What a nanobody needs to hold the Pro92–Leu99 loop of an ASCH domain-containing protein

The target was an ASCH domain-containing protein from Chloroflexota, and the chain shown may be one domain of a longer protein. The binder was a nanobody, the single variable domain of a heavy-chain-only antibody. Nobody measured binding here: both the structures and the effects described are a prediction model's output.

The target chain: MTKANIARALSIRQPYAEQILRGTKKVEYRSKRTHIRERVYIYASKTPGPASVFAEMNARPGDFPVGVLVGTVKVVDCTGEAGDYEWHLAEPERLPEPLKPDSHPQPSWFFPFKKKPVE

The starting nanobody: QVQLQESGGGLVQAGGSLRLSCAASGSISNFYWMGWYRQAPGKEREFVAAINTGGLPVYADSVKGRFTISRDNAKNTVYLQMNSLKPEDTAVYYCAVWPRNGRTPSYWGQGTQVTVSS

Structure prediction before any mutation:
């Protein structure tokens, strides 16, 4: 059995990060194609998403963790066309405790723990 | 319908080591996360470590680098190797299990006492 080691984090604003964890959001919309096909951490960005999306969830900005890794998810596909891509996500997993990254978060991808990428 | 049987607690001097074990029986879907919490007298129960079926460990900051969690999926057993023990690690350690997207543990063990003397 191969041990699950996760090297990368995907930076996502709330409440979209929570929607992924709940399984209600399965597509992340981005302007760039990704060739990443692995399980990644979900980093909940400190910049909130639209208030209207929080309201649809009967929530407010600040009701969900930010500035931390909140879960993991598989990137399983990328479809679409230049400037308008769909990153397909599956098998979300909520972490038992939110984790602080050891490195400075970046807008899309970063390595949250300095050492030992997956071998 | 889920039973958790812990072992491995005891008294140890500061700097020493202990290894905790917890064997689970029951419905396998409840064992996606297996892990450990601890509770010192007068304090709330706090997260220590957990590991999923794929072997992804998660540690509390206070134990990183000193504790190692592992599991044997064939035996539905989780282990906590505790090295470089400190008096502040003294607590009752509880085995816990829960499904993949559970927010809190679904089932708890009875607890095993770990005492670290200075």
């Amino acid at each position: 059995m191969t041990k699950a080691n996760i090297a990368r984090a995907l930076s996502i604003r709330q409440p979209y990060a929570e929607q992924i964890l709940r399984g209600t959001k399965k597509v992340e919309y981005r302007s760039k194609r990704t060739h990443i096909r692995e399980r990644v951490y979900i980093y909940a960005s400190k910049t909130p998403g639209p208030a209207s999306v929080f309201a649809e969830m009967n929530a407010r900005p600040g009701d969900f963790p930010v500035g931390v890794l909140v879960g993991t998810v598989k990137v399983v596909d990328c479809t679409g066309e230049a400037g308008d891509y769909e990153w397909h996500l599956a098998e979300p997993e909520r972490l038992p405790e939110p984790l602080k990254p050891d490195s400075h978060p970046q807008p899309s991808w970063f390595f949250p723990f300095k050492k030992k990428p997956v071998e | 319908q889920v039973q958790l049987q812990e072992s491995g607690g005891g008294l140890v001097q500061a700097g020493g080591s202990l290894r905790l074990s917890c064997a689970a029986s029951g419905s396998i879907s409840n064992f996606y996360w297996m892990g450990w919490y601890r509770q010192a007298p007068g304090k709330e129960r706090e997260f220590v470590a957990a590991i999923n079926t794929g072997g992804l460990p998660v540690y509390a900051d206070s134990v990183k680098g000193r504790f190692t969690i592992s599991r044997d999926n064939a035996k539905n057993t989780v282990y906590l190797q505790m090295n470089s023990l400190k008096p502040e690690d003294t607590a009752v350690y509880y085995c816990a299990v829960w499904p993949r997207n559970g927010r809190t543990p679904s089932y708890w063990g009875q607890g095993t006492q770990v005492t670290v003397s200075s």

Residues are numbered straight along each chain, not by an antibody scheme. In the starting pose, the nanobody sat mainly on a target loop running from Pro92 to Leu99. This loop offers two kinds of surface: charge at Glu93 and Arg94, and greasier ground at Leu95, Pro96 and Leu99. The binder's Trp33, in CDR1, packed against Glu93, Leu95 and Pro96. Trp98 in CDR3 and Ala50 in CDR2 also rested on Pro96, Phe47 from the framework covered Pro96 and Glu97, and Val58 in CDR2 lay over Pro96 and Leu99.

The polar contacts sat around that core. Binder Tyr32 and Asn52 each hydrogen-bonded to Glu93, and binder Asn101 used its side chain to reach the backbone of Arg94. Two CDR3 arginines made salt bridges, Arg100 with the target's Glu91 and Arg103 with its Glu18. Both also lay near target arginines: Arg39 for the first, Arg22 and Arg94 for the second.

The first design carried a single CDR1 substitution, Y32L. It was predicted to bind worse than the start, which therefore remained the running best. Tyr32 had both packed on Glu93 and hydrogen-bonded to it. With leucine, the model gave no placement that could be trusted, so the new contacts cannot be read. A plausible reason is that leucine, having no polar group in its side chain, could not replace the hydrogen bond to a charged glutamate.

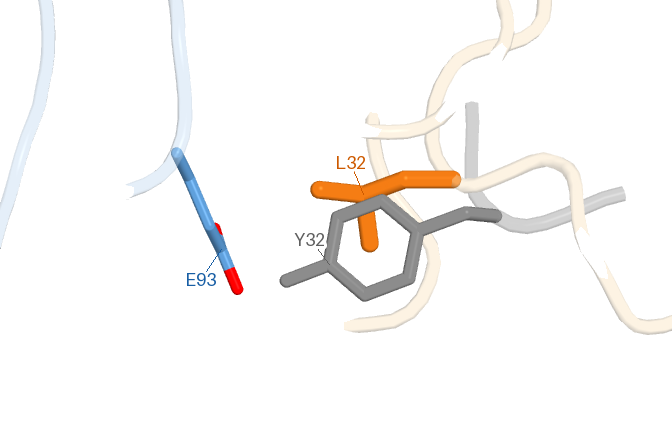
Close-up of Y32L, with the old tyrosine in gray, the new leucine in orange and the target's Glu93 in blue. Each close-up shows one of several predicted models, with close polar atoms joined by dashes; a bond that most other predictions lack is treated as absent in the text.

The next design combined that substitution with two in CDR3: Y32L/R100T/R103V. It ranked higher than the start and became the running best. Leu32 now packed on Glu93. Thr100 kept no lasting contact with the target, so the salt bridge to Glu91 was gone, while Val103 gave up the salt bridge to Glu18 but still packed on Arg94. Elsewhere, Asn52 now packed on Glu93 as well, and Asn101 added packing on Glu93 and a side-chain hydrogen bond to the backbone of Leu21. Removing two positive charges from the neighborhood of target arginines may have eased repulsion, though the three substitutions cannot be separated here.

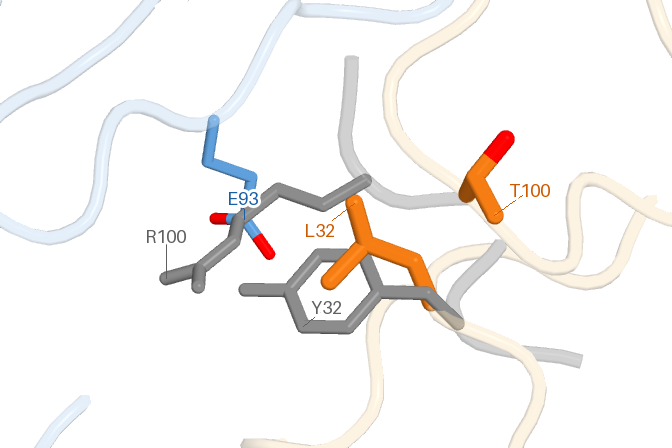
Close-up of Y32L and R100T near the target's Glu93, with the old binder laid onto the new pose.

Then came G102T, again in CDR3 and on its own. The modelled interaction got stronger, and threonine was carried forward. The contacts hardly account for it: glycine had only grazed the target's Arg94, and threonine did the same. Threonine makes a chain less flexible than glycine does, which might have helped the loop hold its shape, but the contacts neither show nor exclude that.

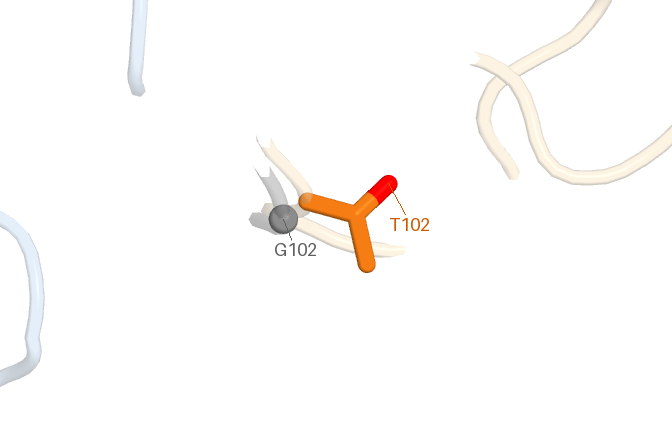
Close-up of G102T, where no target residue lies close enough to be drawn.

A50Y/G54Q/N101Y followed, two substitutions in CDR2 and one in CDR3. This design was expected to be a much weaker binder, and the running best stood. Before the change, Ala50 packed on Pro96, Gly54 skimmed Thr2, Lys3 and Ala4, and Asn101 hydrogen-bonded to the backbones of Leu21 and Arg94 while packing on Glu93 and Arg94. Afterward the model could not settle the nanobody in a reliable position. Three larger side chains had entered at once, so crowding is a fair suspicion, but no single one can be blamed.

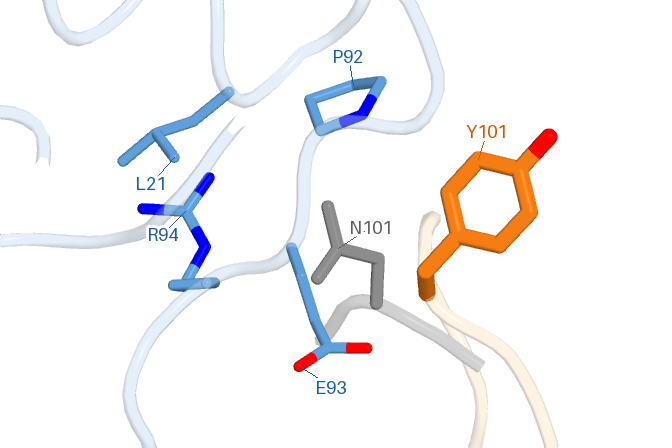
Close-up of N101Y, laid onto the earlier design's pose, with the target's Leu21, Pro92, Glu93 and Arg94.

The next design, L32Y/T102G/V103R, put three starting residues back while leaving Thr100 in place. It fell far below the running best and was dropped. Leu32 had been packing on Glu93 and Val103 on Arg94, with Thr102 just touching Arg94; none of the restored residues was placed with any confidence. Arginine at 103 again brought positive charge toward the target's Arg22 and Arg94, which may have counted against it. Still, the three reversals came together, and their shares are unknown.

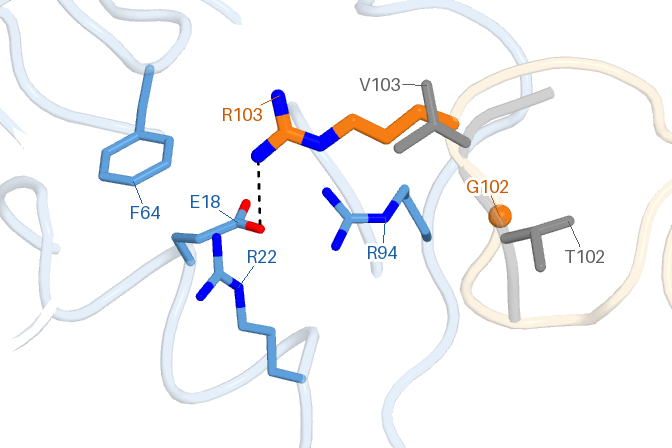
Close-up of T102G and V103R, with the target's Glu18, Arg22, Phe64 and Arg94.

N101H was tested alone. The computed binding became much weaker, and asparagine stayed. This time the result belongs to one position. Asn101's side chain had held the backbones of Leu21 and Arg94, and with histidine the pose was no longer dependable. Histidine is polar too, but it is bulkier and ring-shaped, and probably did not fit where the compact asparagine had.

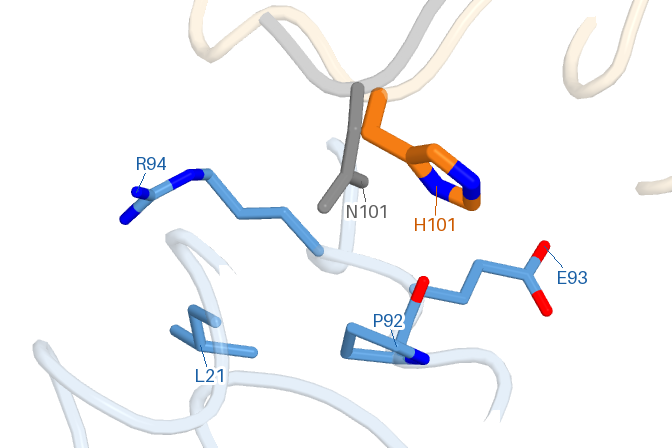
Close-up of N101H, with the target's Leu21, Pro92, Glu93 and Arg94.

Y59F, at the end of CDR2, removed just one hydroxyl group. It ranked about level with the running best, which was kept. Tyrosine had made only light contact with the target's Leu99, and phenylalanine did likewise. The hydroxyl had no recorded hydrogen bond to the target, so its loss would be expected to matter little.

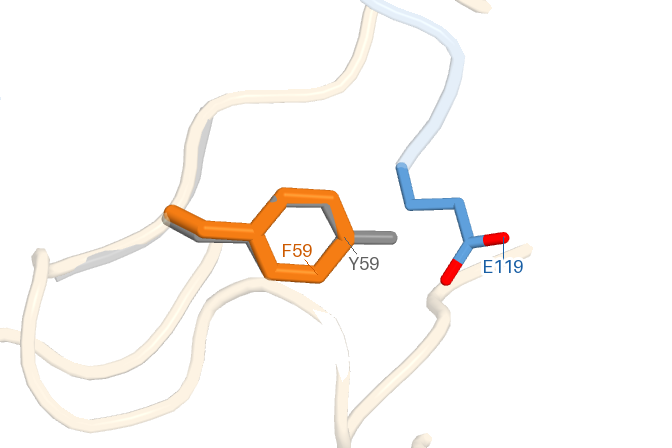
Close-up of Y59F, with the target's Glu119 nearby.

Position 32 came up again with L32Q. The prediction barely moved, and leucine remained. Both side chains packed on Glu93. They are similar in length, one greasy and one polar, so this spot at the edge of the loop seems to accept either, at least once the CDR3 substitutions are present.

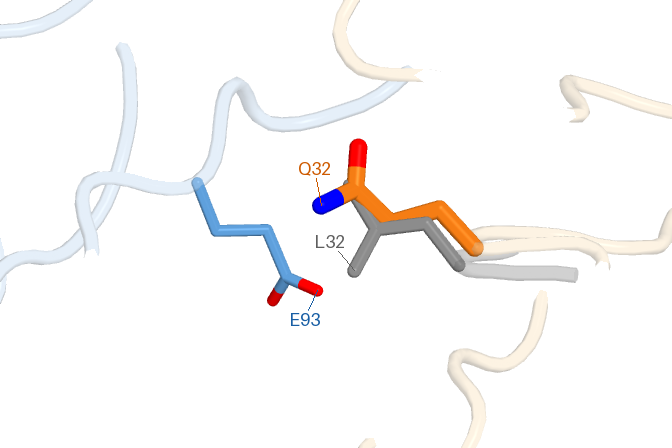
Close-up of L32Q beside the target's Glu93.

Next was A50G/L56I/N101G, with two substitutions in CDR2 and one in CDR3. The design was predicted to bind far worse and went no further. Ala50 had packed on Pro96, Leu56 on Ile6, and Asn101 had supplied its hydrogen bonds to the target's backbone; the new model gave no trustworthy arrangement for any of them. Glycine at 101 has no side chain with which to make those bonds, a likely part of the loss, although the other two substitutions may have added to it.

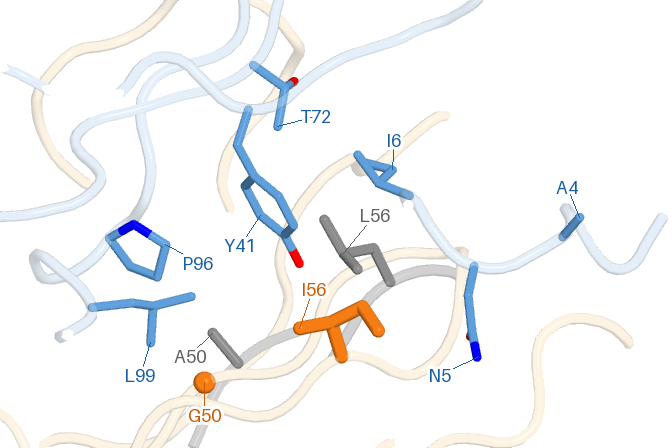
Close-up of A50G and L56I, with target residues including Ile6, Tyr41, Pro96 and Leu99.

G54A/L56F/V103A changed two CDR2 residues and one in CDR3. It came out roughly equal to the running best, so nothing was carried forward. Phe56 spread over Ala4, Ile6 and Tyr41, where leucine had packed on Ile6 alone. Ala103, in contrast, merely brushed Arg94 and Pro96, whereas valine had packed on Arg94. Ala54 touched Thr2, Lys3 and Ala4 as lightly as glycine had. A gain from the larger aromatic may have offset a loss from the smaller alanine, but the combined result cannot confirm it.

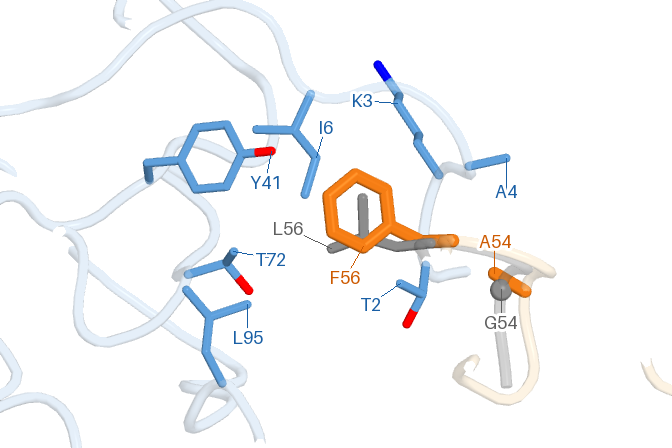
Close-up of G54A and L56F, with target residues including Lys3, Ala4, Ile6 and Tyr41.

N101S returned to the CDR3 asparagine with a smaller polar residue. The interaction was modelled as much weaker, and serine was not kept. The bonds to the backbones of Leu21 and Arg94 could no longer be traced, because the pose itself was unreliable. Serine can hydrogen-bond, but it is shorter than asparagine and may not have reached both places.

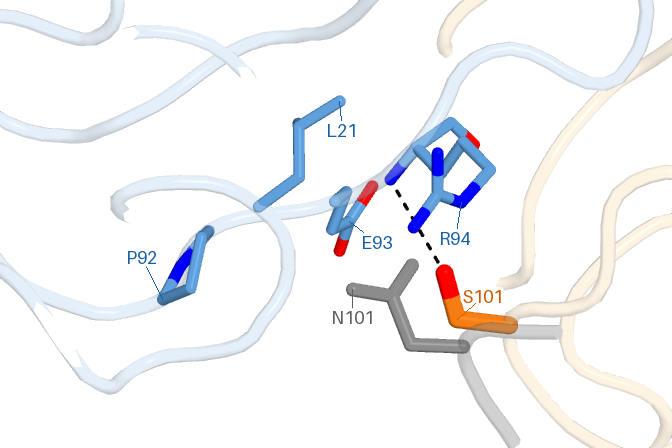
Close-up of N101S, with the target's Leu21, Pro92, Glu93 and Arg94.

N101Q kept the same amide group on a longer side chain. This design too ranked far below the running best, and asparagine held its place. Here the new contacts can be read. Gln101 hydrogen-bonded to the backbones of Pro92 and Arg94 and packed on Glu93, but it lost the bond to Leu21 and the packing on Arg94. Trp33 even gained a hydrogen bond to Glu93. The extra length seems to have shifted the amide away from its better arrangement, though the contacts alone would not have suggested so large a drop.

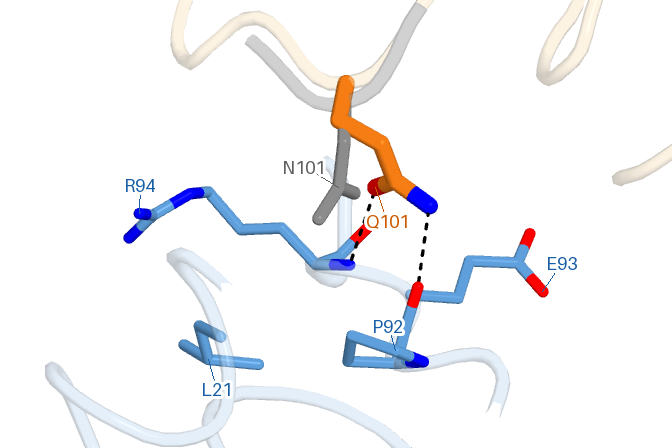
Close-up of N101Q, with the target's Leu21, Pro92, Glu93 and Arg94.

N52S/N101L/V103R made one substitution in CDR2 and two in CDR3. It was expected to be a far weaker binder, leaving the running best unchanged. Asn52 had hydrogen-bonded to Glu93 and packed on it, Asn101 had bonded to the target's backbone, and Val103 had packed on Arg94. None of the replacements had a dependable position. Leucine's side chain cannot form the hydrogen bonds that asparagine made, which probably hurt, but serine at 52 and arginine at 103 were changed in the same step.

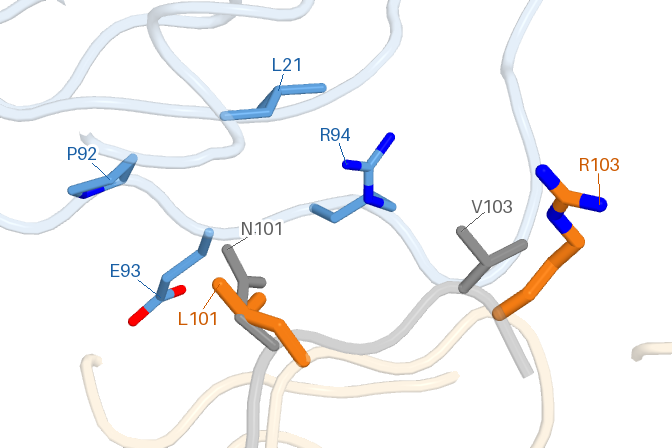
Close-up of N101L and V103R, with the target's Leu21, Pro92, Glu93 and Arg94.

T53S/G54S/Y59F followed, three modest substitutions within CDR2. This design was predicted to bind better and became the running best. Its contacts gave little explanation. Position 53 had no lasting contact before or after, Ser54 lost glycine's faint touch on Thr2, Lys3 and Ala4, and Phe59 grazed Leu99 just as tyrosine had. Since Y59F alone had made almost no difference earlier, the gain more likely came from the two serines or from the combination. How it arose is unclear.

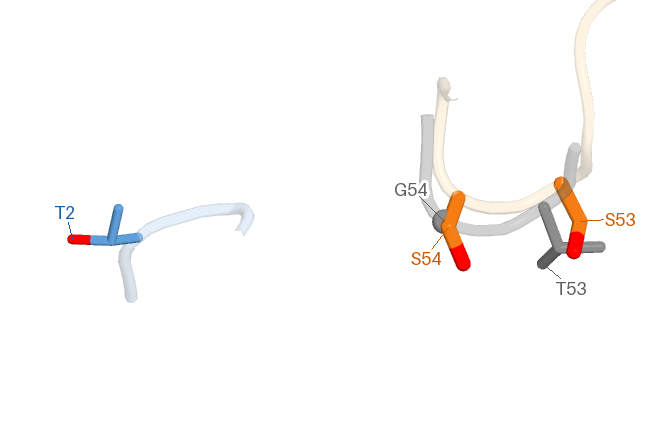
Close-up of T53S and G54S near the target's Thr2.

Built on that background, L32F/V58T/N101I touched CDR1, CDR2 and CDR3 together. The predicted binding was much worse, and the design was set aside. In the running best, Asn101 now hydrogen-bonded to the backbones of Leu21, Pro92 and Arg94, Leu32 packed on Glu93, and Val58 covered Pro96 and Leu99. With all three replaced, no convincing pose emerged. Isoleucine's side chain cannot make asparagine's hydrogen bonds, a probable contributor, while the parts played by phenylalanine and threonine remain open.

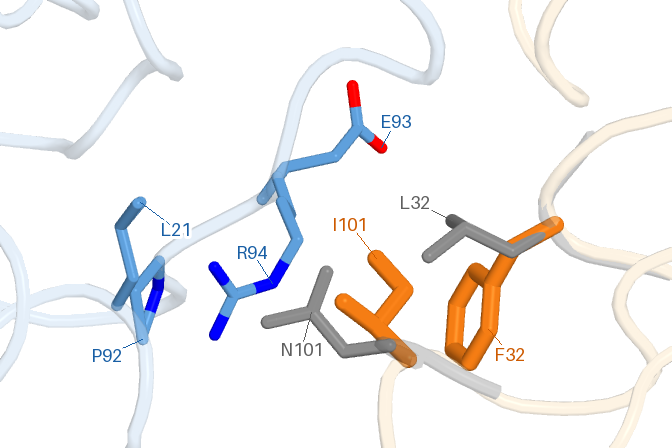
Close-up of L32F and N101I, laid onto the earlier design's pose, with the target's Leu21, Pro92, Glu93 and Arg94.

V103P altered one CDR3 residue. It was rated much the same as the running best, and valine stayed. Proline packed on the target's Arg94, as valine had. Both are compact and uncharged, which appears to be enough at this position.

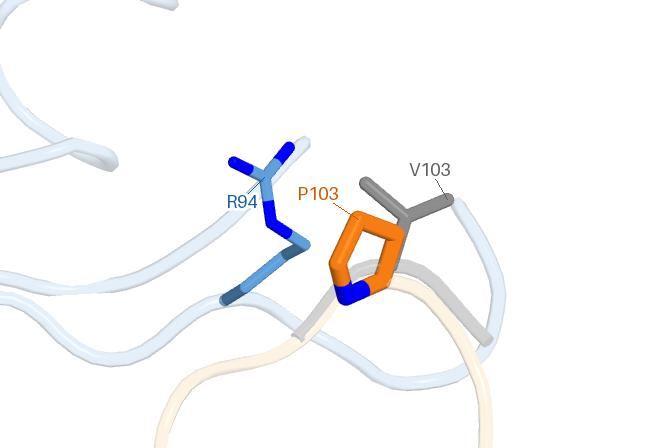
Close-up of V103P against the target's Arg94.

The next design was G55N/F59R/N101W, with two substitutions in CDR2 and one in CDR3. It ranked far lower and was not carried forward. Gly55 had lightly touched Lys3 and Phe59 had lightly touched Leu99, so neither had offered much contact to lose. Asn101 had offered a great deal, and the model found no reliable home for tryptophan in its place. Tryptophan is far larger than asparagine and probably too big for the spot, though the new arginine and asparagine may also have done harm.

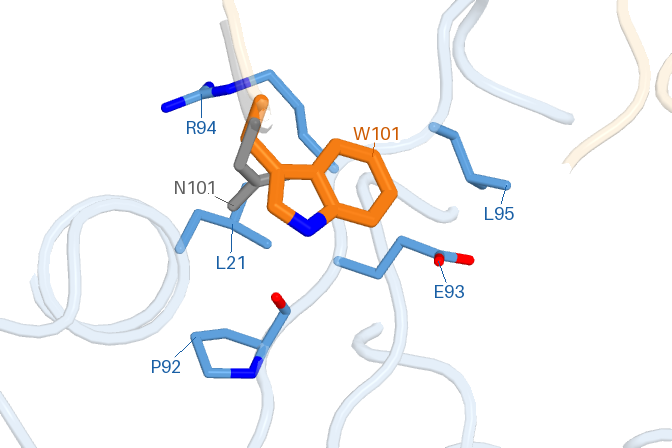
Close-up of N101W, laid onto the earlier design's pose, with the target's Leu21, Pro92, Glu93, Arg94 and Leu95.

T100R/N101G/V103P put three neighboring CDR3 substitutions together. The design was modelled as a much weaker binder, and the running best survived again. Thr100 had no steady contact to lose, but Asn101 gave up its whole side chain, and the resulting pose could not be trusted. V103P had been nearly neutral by itself, so the drop more likely came from the glycine, the returning arginine, or the way the three combined.

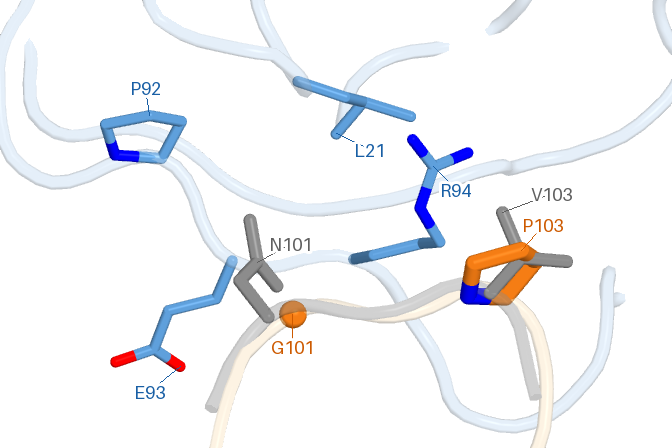
Close-up of N101G and V103P, with the target's Leu21, Pro92, Glu93 and Arg94.

S54R/F59Q/T102A was the last design, with two substitutions in CDR2 and one in CDR3. It was expected to bind worse than the running best, and none of its changes was kept. Unlike Ser54, Arg54 made plenty of contact: it formed a salt bridge with Glu93 and packed on Arg39. Yet Arg39 carries the same positive charge, and that repulsion may have offset the attraction. Gln59 and Ala102 touched Leu99 and Arg94 as lightly as the residues they replaced, so the contacts do not settle which substitution cost most.

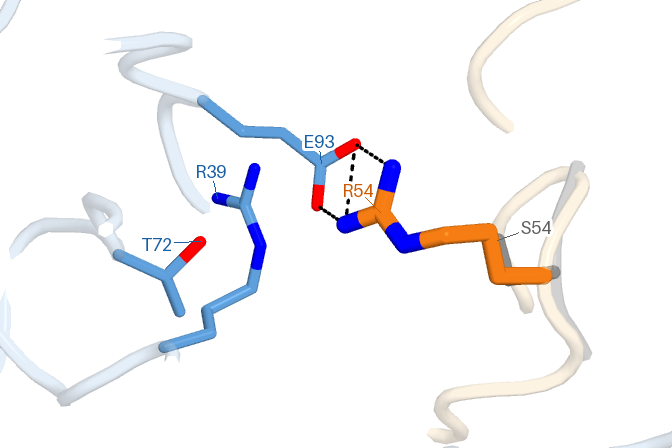
Close-up of S54R, with the target's Arg39, Thr72 and Glu93.

The overall best was therefore the design that brought in the two CDR2 serines and Phe59. Relative to the start, it carried Y32L/T53S/G54S/Y59F/R100T/G102T/R103V, and it was predicted to bind far better. Confidence in its modelled interface was moderate.

The final nanobody: QVQLQESGGGLVQAGGSLRLSCAASGSISNFLWMGWYRQAPGKEREFVAAINSSGLPVFADSVKGRFTISRDNAKNTVYLQMNSLKPEDTAVYYCAVWPTNTVTPSYWGQGTQVTVSS

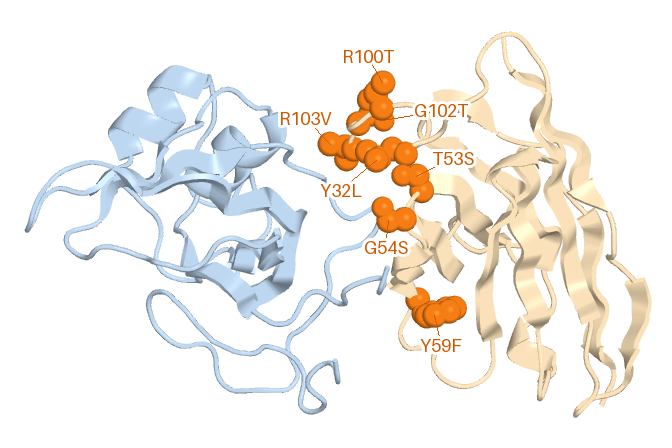
The whole final complex, with the target in pale blue, the binder in pale orange, and the side chains that differ from the start as orange spheres.

So what did this target want, as far as the predictions can say? The clearest answer was asparagine at binder position 101. Its side chain hydrogen-bonded to the backbones of Leu21, Pro92 and Arg94 in the final model, and it packed on Glu93 and Arg94. Histidine, serine and glutamine each failed there as lone substitutions. Tyrosine, glycine, leucine, isoleucine and tryptophan appeared only in failed combinations. The predictions favor a side chain that is both polar and of just the right size, and even the same amide on a longer side chain was a poor substitute.

Around it, the predictions favor a greasy, partly aromatic surface over Leu95, Pro96 and Leu99. Trp33, Phe47 and Trp98 supplied much of it and were never changed, so their importance is inferred from contacts alone. Ala50 and Val58 completed that surface. Replacements at both appeared only in failed designs that also altered Asn101, so keeping them is prudent rather than proven. The same caution applies to Asn52, which hydrogen-bonded to Glu93.

Position 32 needs a side chain that can pack on Glu93. Leucine and glutamine did about equally well in the improved background, but leucine alone weakened the starting design, so the surroundings matter. At 103, a small or compact uncharged residue seems sufficient: valine and proline were nearly interchangeable, and alanine was tolerated alongside two other substitutions. Threonine at 102 was favored over glycine, although contacts do not explain why.

What should be avoided is extra positive charge near the target's Arg22, Arg39 and Arg94. Arginine at 54, 100 or 103 was part of every design that introduced it and ranked lower, always with other substitutions, so this is a strong suspicion rather than a verdict. A salt bridge with Glu93 did not rescue the arginine at 54. At the edge of CDR2, small serines at 53 and 54 with phenylalanine at 59 were favored as a set. The broader lesson is that a new contact is not automatically a gain: here, the predictions favored keeping one well-fitted asparagine and a greasy platform over adding charge.